The target is an HK97 gp10 family phage protein from Bacillales, possibly a single domain of it.

Target sequence: MSGMEMQGMEQLLARLQKLGGNVEKAENRALKAGGEVVAELARSKVNRSDKEQVHIADNIKVSGVKGVEAGDKHVDIGPGKETAWRAKFLEIGTSKMPAYPFMGPSSDEGQKPARTAMSAEIAKAVSKL

Its site is a largely hydrophobic surface formed by helices, with a charged loop to one side. The design set against it is a 63-residue minibinder of two helices.

Starting binder: MKKEEKYELVFLIMLRLEMNYLRRILRKKGKGLSEEEIERLAMEKAMERMKEWKEEMEKILKQ

Folding the sequences together gives this model.
Amino acid sequence: MSGMEMQGMEQLLARLQKLGGNVEKAENRALKAGGEVVAELARSKVNRSDKEQVHIADNIKVSGVKGVEAGDKHVDIGPGKETAWRAKFLEIGTSKMPAYPFMGPSSDEGQKPARTAMSAEIAKAVSKL
Amino acid sequence: MKKEEKYELVFLIMLRLEMNYLRRILRKKGKGLSEEEIERLAMEKAMERMKEWKEEMEKILKQ
């Protein structure tokens, strides 16, 4: 990393501050786009041949943007409350059912395509400035 | 805005989002890390990940 100078970083951060709301909107759109990539991978990995598993897939959500006031914007991806307990048993298994993980692998496999989706949204937003 | 300025802005915004993500991971998995260590490790990893698609970003900005 050591190739980026502190002075250059400060100038770029000041530029971000001046753009304000346009940057905030771009970040929100990017996070939602990246989160949806991971969510769609998770929906595809949950077996859809069983009514309970289809219900879990239909309930996988991307949260609203969190951490705005803390300066730590992010989204969370996962099953909603209605199916969370069933999704947990599927993810880690039980004494009578082998594990069938879907959220862990989706998070791992989704990082690069999520970053691509995020950068596409950012580039689109910046092109309008 | 010039193409160079657009590239810098896209890079910075993506870097900031990468830093947010990596800090969150390091805080969860890196028990005992100071905030200074978290920041340093996050920046190192973020720069590695941003380097992987530098060429792709440059192609996007040439349009």

The binder's first helix lies across target L12, L16, I122 and V126 and reaches the loop at target D72 to H74, while its second passes target R115. All structures and outcomes here come from computation, not measurement. Each candidate is made from the incumbent, the best design so far, and compared with it. Mutations are always in the binder.

## Candidate 1

I13->N replaces a side chain resting against target L16, V23 and I122. N20->G removes one that touches target D72 and hydrogen-bonds to the K73 backbone. The predicted effect is negative. N13 loses target V23, and G20 only grazes the loop, although binder R23 and R27 gain bonds there. A polar amide probably suits the hydrophobic patch poorly, and glycine may loosen the helix.

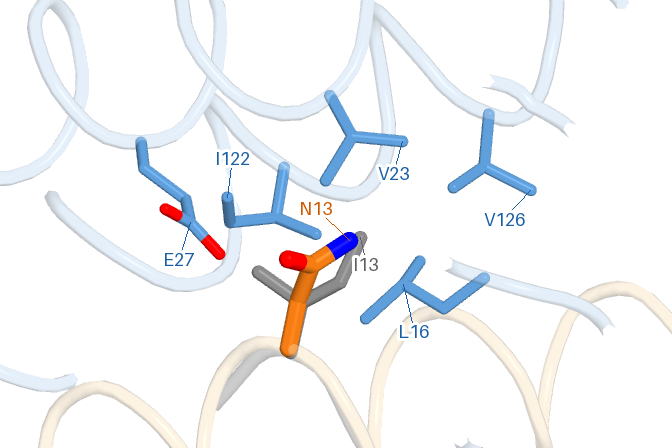
I13->N beside target L16, V23 and I122, with the old side chain gray, the new one orange and target residues blue. Dashes in these pictures mark polar contacts in a single prediction; the text follows the consensus of the predictions, so the two can differ.

## Candidate 2

This candidate combines K6->L, M14->W and E18->K. The old K6 touches target V126, M14 lies against target M118, S119 and I122, and E18 forms a salt bridge with target R115. Together they have a negative predicted effect. L6 adds target S127, but W14 makes only glancing contact and K18 has no steady partner. Tryptophan may be too bulky to settle where flexible methionine does.

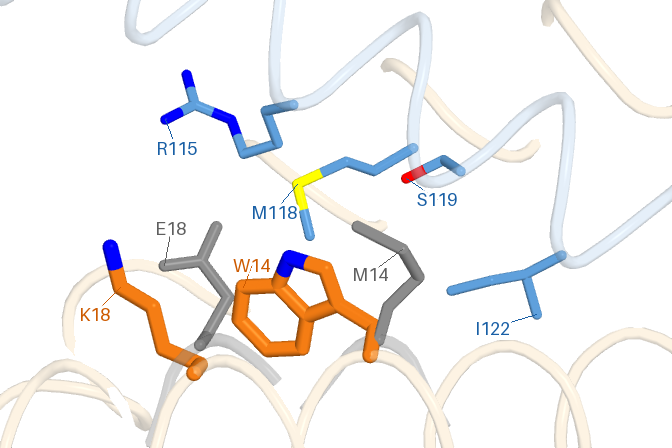
M14->W and E18->K near target R115, M118, S119 and I122.

## Candidate 3

Y21->G removes a ring that touches and hydrogen-bonds to target Q111, and M43->V shortens a second-helix residue that brushes target M9. The predicted effect is neutral, and the incumbent stays. G21 has no lasting contact, while V43 sits against target M6 and M9. Either the tyrosine contributes little or gains elsewhere offset its loss.

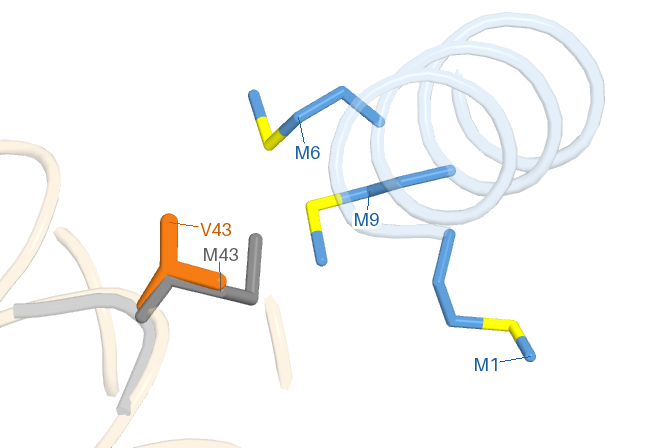
M43->V near target M1, M6 and M9.

## Candidate 4

L9->M alters a residue lying against target L16, L19 and V126, and E18->L removes the salt bridge to target R115. The prediction is essentially unchanged, so neither is kept. M9 in the binder retains target L19 and V126, and L18 finds no steady partner. Methionine seems an adequate hydrophobic substitute, and the salt bridge looks dispensable.

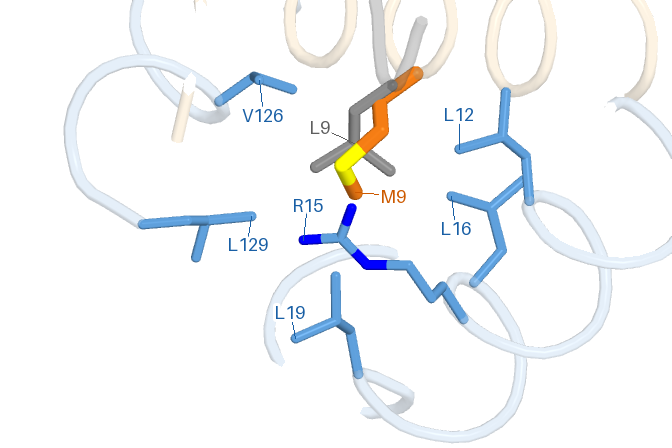
L9->M among target L16, L19 and V126.

## Candidate 5

E8->G removes a side chain that touches target L12 and pairs with target R15. L12->V shrinks one that meets target L12, L13 and L16. With a neutral predicted effect, the incumbent holds. G8 hardly reaches the target and V12 keeps only target L16. Neighbors appear to compensate: binder E5 takes over the salt bridge, and binder L9 gains target L12 and R15.

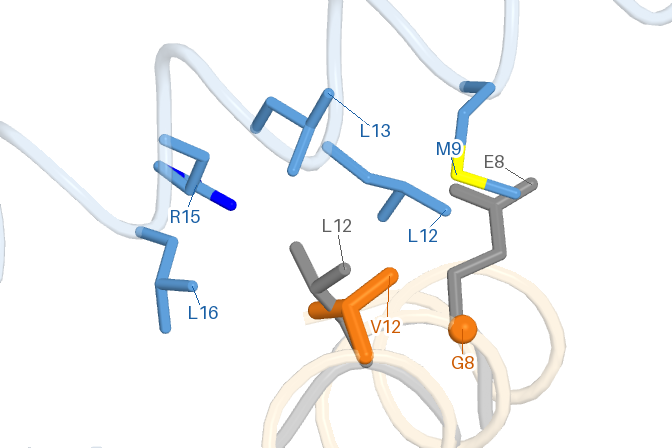
L12->V and E8->G facing target L12, L13, R15 and L16.

## Candidate 6

The mutations are Y21->W, R24->K and R49->N. Both Y21 and R49 hydrogen-bond to target Q111, with R49 also near the like charge of target R115, while R24 bonds to target D72 and H74. The predicted effect is again neutral, and nothing carries forward. W21 skims target S107 and Q111, and N49 rests against target R115. K24 keeps the bond to target H74 and shifts its salt bridge to D76, suggesting that either basic residue serves.

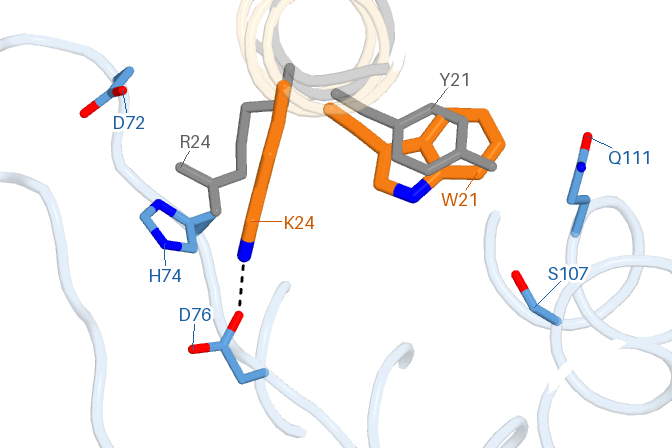
R24->K and Y21->W with target D72, H74, D76, S107 and Q111.

## Candidate 7

N20->A gives up the hydrogen bond to the backbone of target K73, and Y21->R replaces the ring at target Q111. The predicted effect is positive, making this the new incumbent. A20 still touches target D72, while R21 has no steady contact. Binder R23 now bonds to the backbone of target G71, and binder R27 to the A70 backbone and the D72 side chain. Alanine may let the loop approach while supporting the helix. The same bonds appear in candidate 1, however, so they do not guarantee a gain.

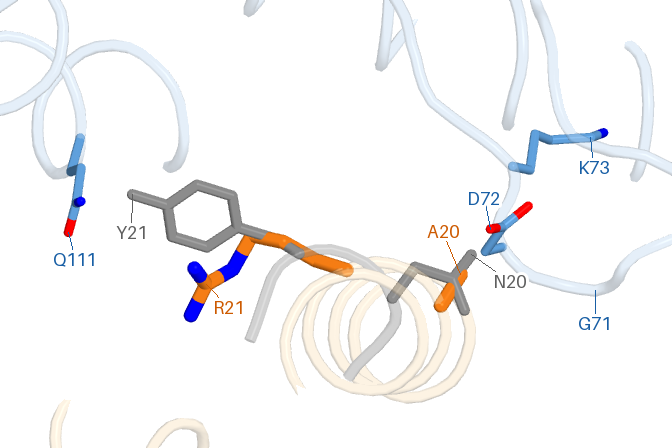
N20->A and Y21->R near target G71, D72, K73 and Q111.

## Candidate 8

R27->W replaces the arginine bonded to target A70 and D72, and I60->L alters a second-helix residue against target T116 and S119. Here the predicted effect is negative. L60 keeps the same partners, but W27 has no stable contact. Losing the positive charge beside the acidic loop is the likelier cause.

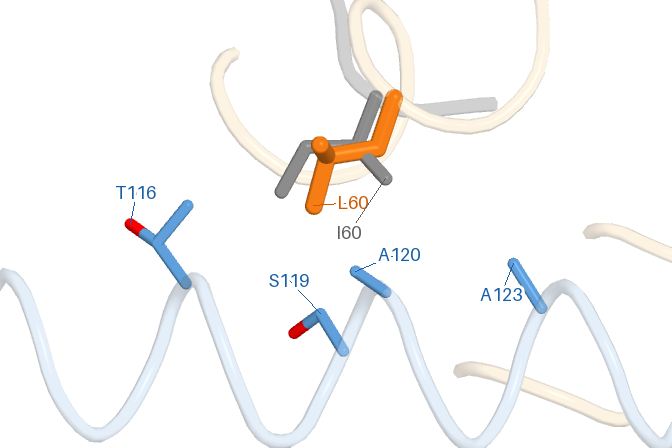
I60->L beside target T116, S119, A120 and A123.

## Candidate 9

L12->N puts an amide in place of a leucine touching target L12 and L16. R24->S shortens the residue that hydrogen-bonds to target H74 and pairs with D76. The pair's predicted effect is negative. N12 makes no steady contact, and S24 stays near the loop without either bond, although binder K28 picks up target D76. Both the lost bonds and a polar group facing leucines could contribute.

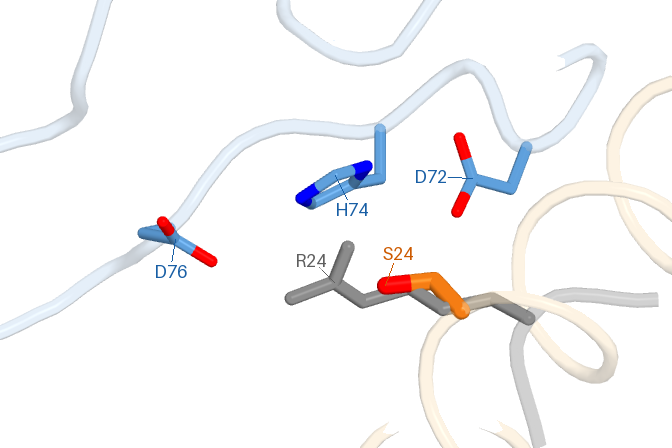
R24->S next to target D72, H74 and D76.

## Candidate 10

E8->Y enlarges a residue that now only brushes target L12, and L17->F enlarges one seated against target E27, L31 and M118. The predicted effect is strongly negative. Y8 meets target L12, and F17 adds target A30 and I122. Yet binder M14 loses target I122, and binder R24 and R27 lose hydrogen bonds to the loop. The ring at 17 may wedge the helix out of position, though it is not tested alone.

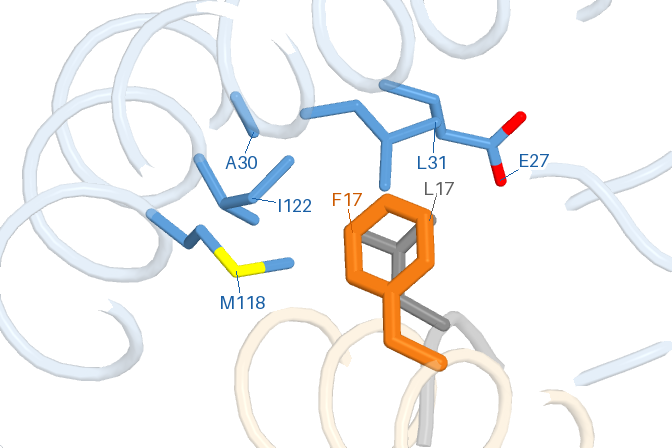
L17->F among target E27, A30, L31, M118 and I122.

## Candidate 11

L12->G removes the side chain against target L12 and L16, and M43->A trims one against target M6 and M9. The predicted effect is positive, and both mutations enter the incumbent. G12 lies lightly against the target's leucines, and A43 keeps target M9. Near the binder's N-terminus, M1 gains target V126, while K6 gains target A123 and a hydrogen bond to S127. Less bulk may allow the binder to seat better.

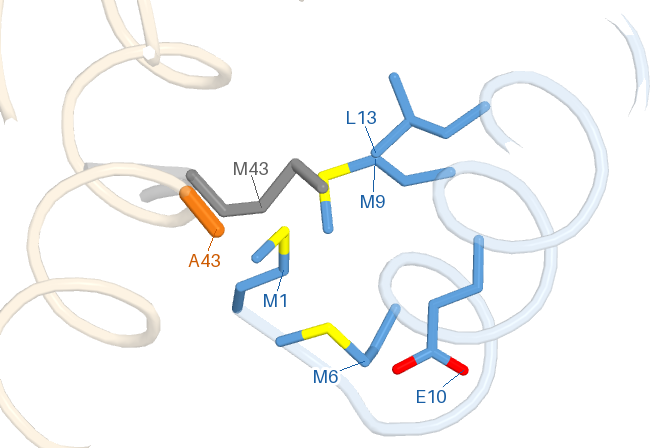
M43->A near target M6, M9 and L13.

## Candidate 12

V10->T adds a hydroxyl to a residue against target I122, A123 and V126. G12->L restores the leucine where glycine skims target L12, L13 and L16, and W53->F shrinks the ring on target R115. This combination has a negative predicted effect. T10 loses target V126, L12 regains its old partners and F53 stays on target R115, while binder K6 loses its recent gains. Added polarity at 10 and renewed bulk at 12 are both plausible causes.

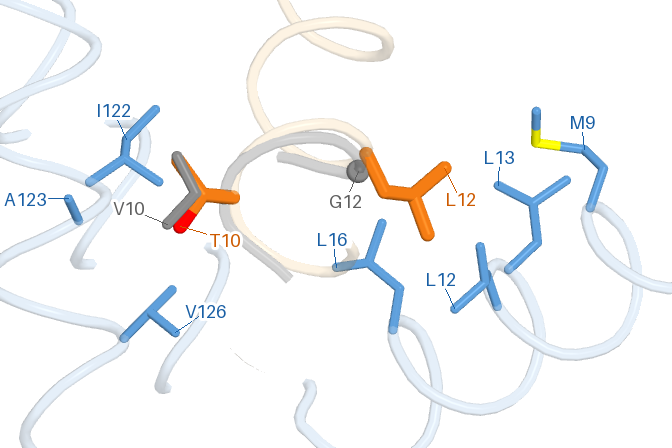
V10->T and G12->L with target L12, L16, I122, A123 and V126.

## Candidate 13

K6->Q replaces the lysine that touches target A123 and V126 and bonds to S127. A20->S adds a hydroxyl beside target D72. The predicted effect is neutral, leaving the incumbent in place. Q6 keeps only target V126, and S20 gains a hydrogen bond to the backbone of target G71. The loss and the gain may cancel, or both may be minor.

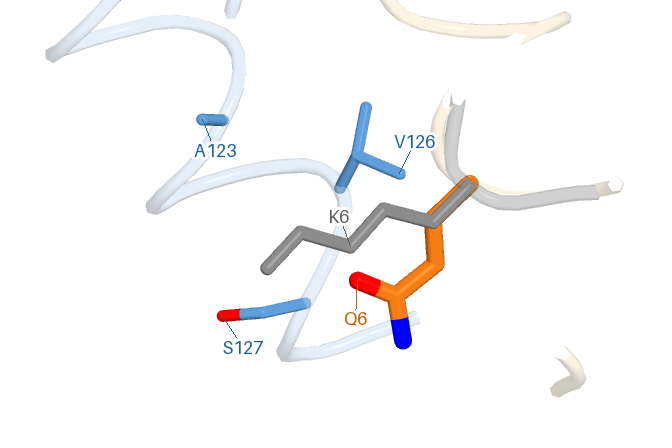
K6->Q alongside target A123, V126 and S127.

## Candidate 14

L9->E introduces a charge at a residue touching target V126. M14->Q alters the contact with target M118, S119 and I122, and A20->H enlarges the residue at target D72. Overall, the predicted effect is negative. E9 stays by target V126, Q14 hydrogen-bonds to target S119 but loses M118, and H20 bonds to the target backbone from G71 to K73. The new bonds probably fail to repay the cost of polar groups on a hydrophobic face.

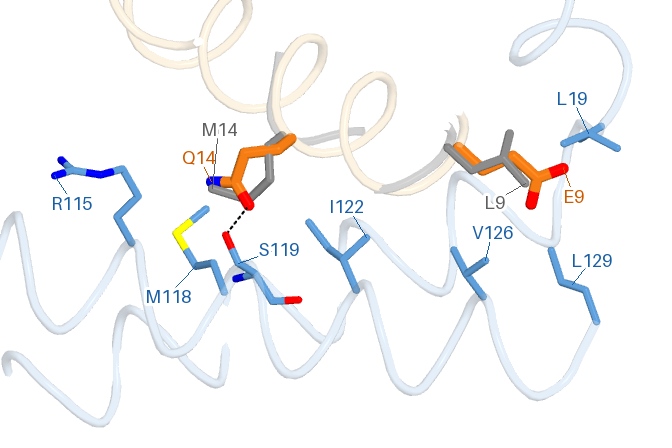
M14->Q and L9->E near target L19, M118, S119, I122 and V126.

## Candidate 15

M1->W changes the terminal residue against target V126 and L129, and K6->V shortens the lysine reaching target A123, V126 and S127. The predicted effect comes out negative. W1 bonds to the backbone of target V126 and L129, but V6 only skims its neighbors. Binder V10 also loses target V126, and binder E5 its salt bridge to target R15, which suggests that the helix shifts.

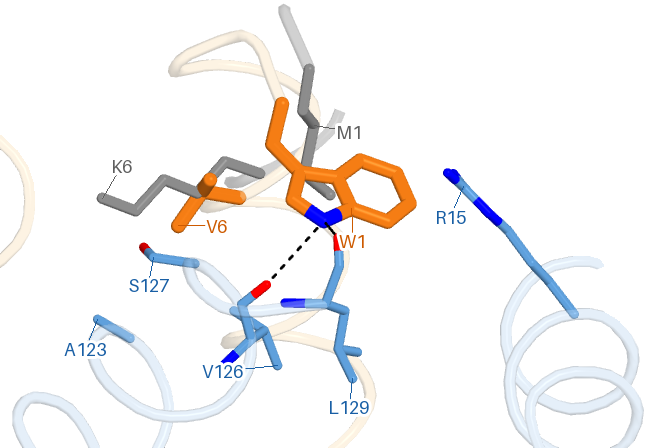
M1->W and K6->V around target A123, V126, S127 and L129.

## Candidate 16

V10->P changes the valine against target I122, A123 and V126, and R23->H replaces the arginine bonded to the backbone of target G71. The predicted effect is negative and large. No reliable binding pose emerges, so new contacts cannot be assigned. Proline lacks the backbone NH that a helix needs and probably disrupts the main binding helix.

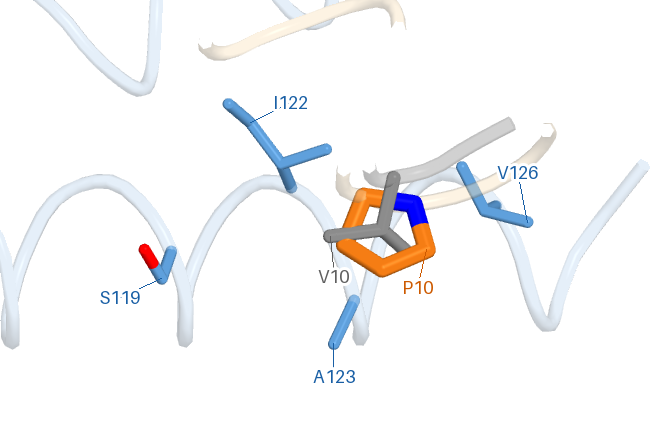
V10->P near target I122, A123 and V126, with the candidate overlaid on the incumbent's pose.

## Candidate 17

K6->Q again replaces the lysine at target A123, V126 and S127, this time with L15->F at target M9 and W53->N at target R115. The predicted effect is positive, and all three carry forward. Q6 keeps target V126, F15 spans target M9 and L13, and N53 hydrogen-bonds to target S119. Binder F11 also gains target M9. Since K6->Q is part of a neutral pair in candidate 13, the aromatic cluster and the new bond are likelier explanations, though neither is isolated.

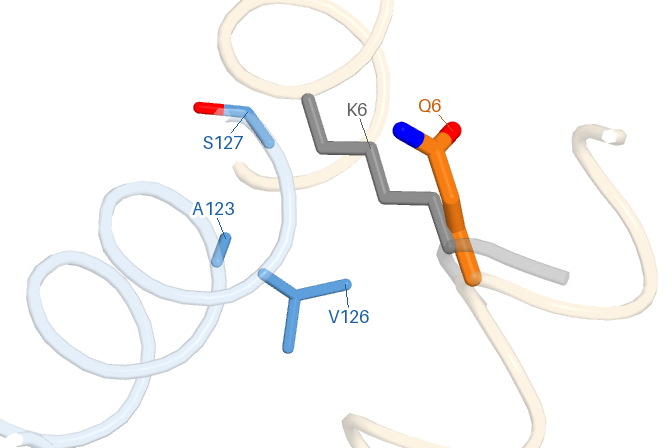
K6->Q by target A123, V126 and S127.

## Candidate 18

F11->T, M14->V and F15->V shrink three first-helix residues. F11 touches target M9 and L12, M14 meets target S119, and F15 covers target M9 and L13. The result is a strongly negative predicted effect. T11 loses steady contact, V14 only grazes the target, V15 keeps just target M9, and binder N53 loses its bond to target S119. These short, beta-branched residues probably cover too little surface and also favor a helix less.

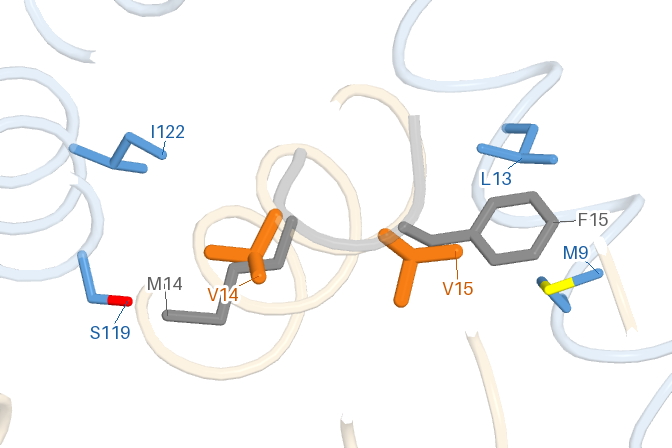
M14->V and F15->V opposite target M9, L13, S119 and I122.

## The final design and the target's preferences

Candidate 17 is the best design, predicted to be far better than the start and modelled with a confident interface. It carries K6->Q, L12->G, L15->F, N20->A, Y21->R, M43->A and W53->N.

Final binder: MKKEEQYELVFGIMFRLEMARLRRILRKKGKGLSEEEIERLAAEKAMERMKENKEEMEKILKQ

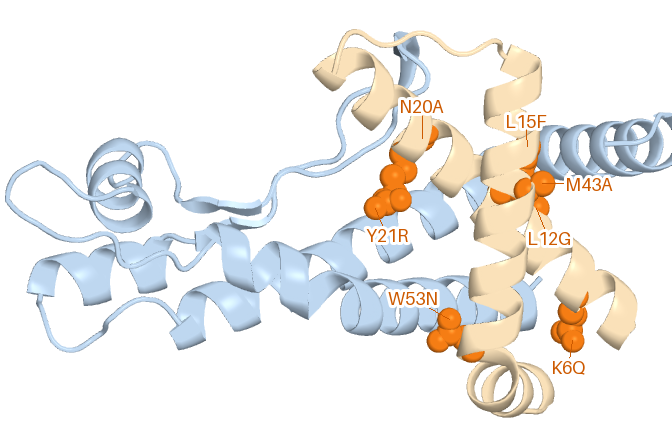
The final complex, with the target pale blue, the binder pale orange and side chains that differ from the start as orange spheres.

Because the mutations come in groups, preferences at single positions are inferences. The predictions favor an unbroken first helix with a hydrophobic face: binder L9, V10, I13 and L17 against target L19, V23, L31, I122 and V126, and flexible M14 by target S119. They favor aromatic rings at binder 11 and 15 over target M9, L12 and L13, with small residues at binder 12 and 43.

At the target loop from A70 to D76, the predictions favor a small residue such as alanine at binder 20 and long basic side chains at 23, 24 and 27. On the second helix, N53 offers a hydrogen bond to target S119, while M57, I60 and L61 cover the area around target A123. Binder positions 18 and 21 appear tolerant.

The predictions argue against proline in the binding helix, polar residues on its hydrophobic face, larger rings at binder 14 or 17, and removing the positive charges beside the loop. Extra contacts or hydrogen bonds are not favored when they come at the expense of that fit.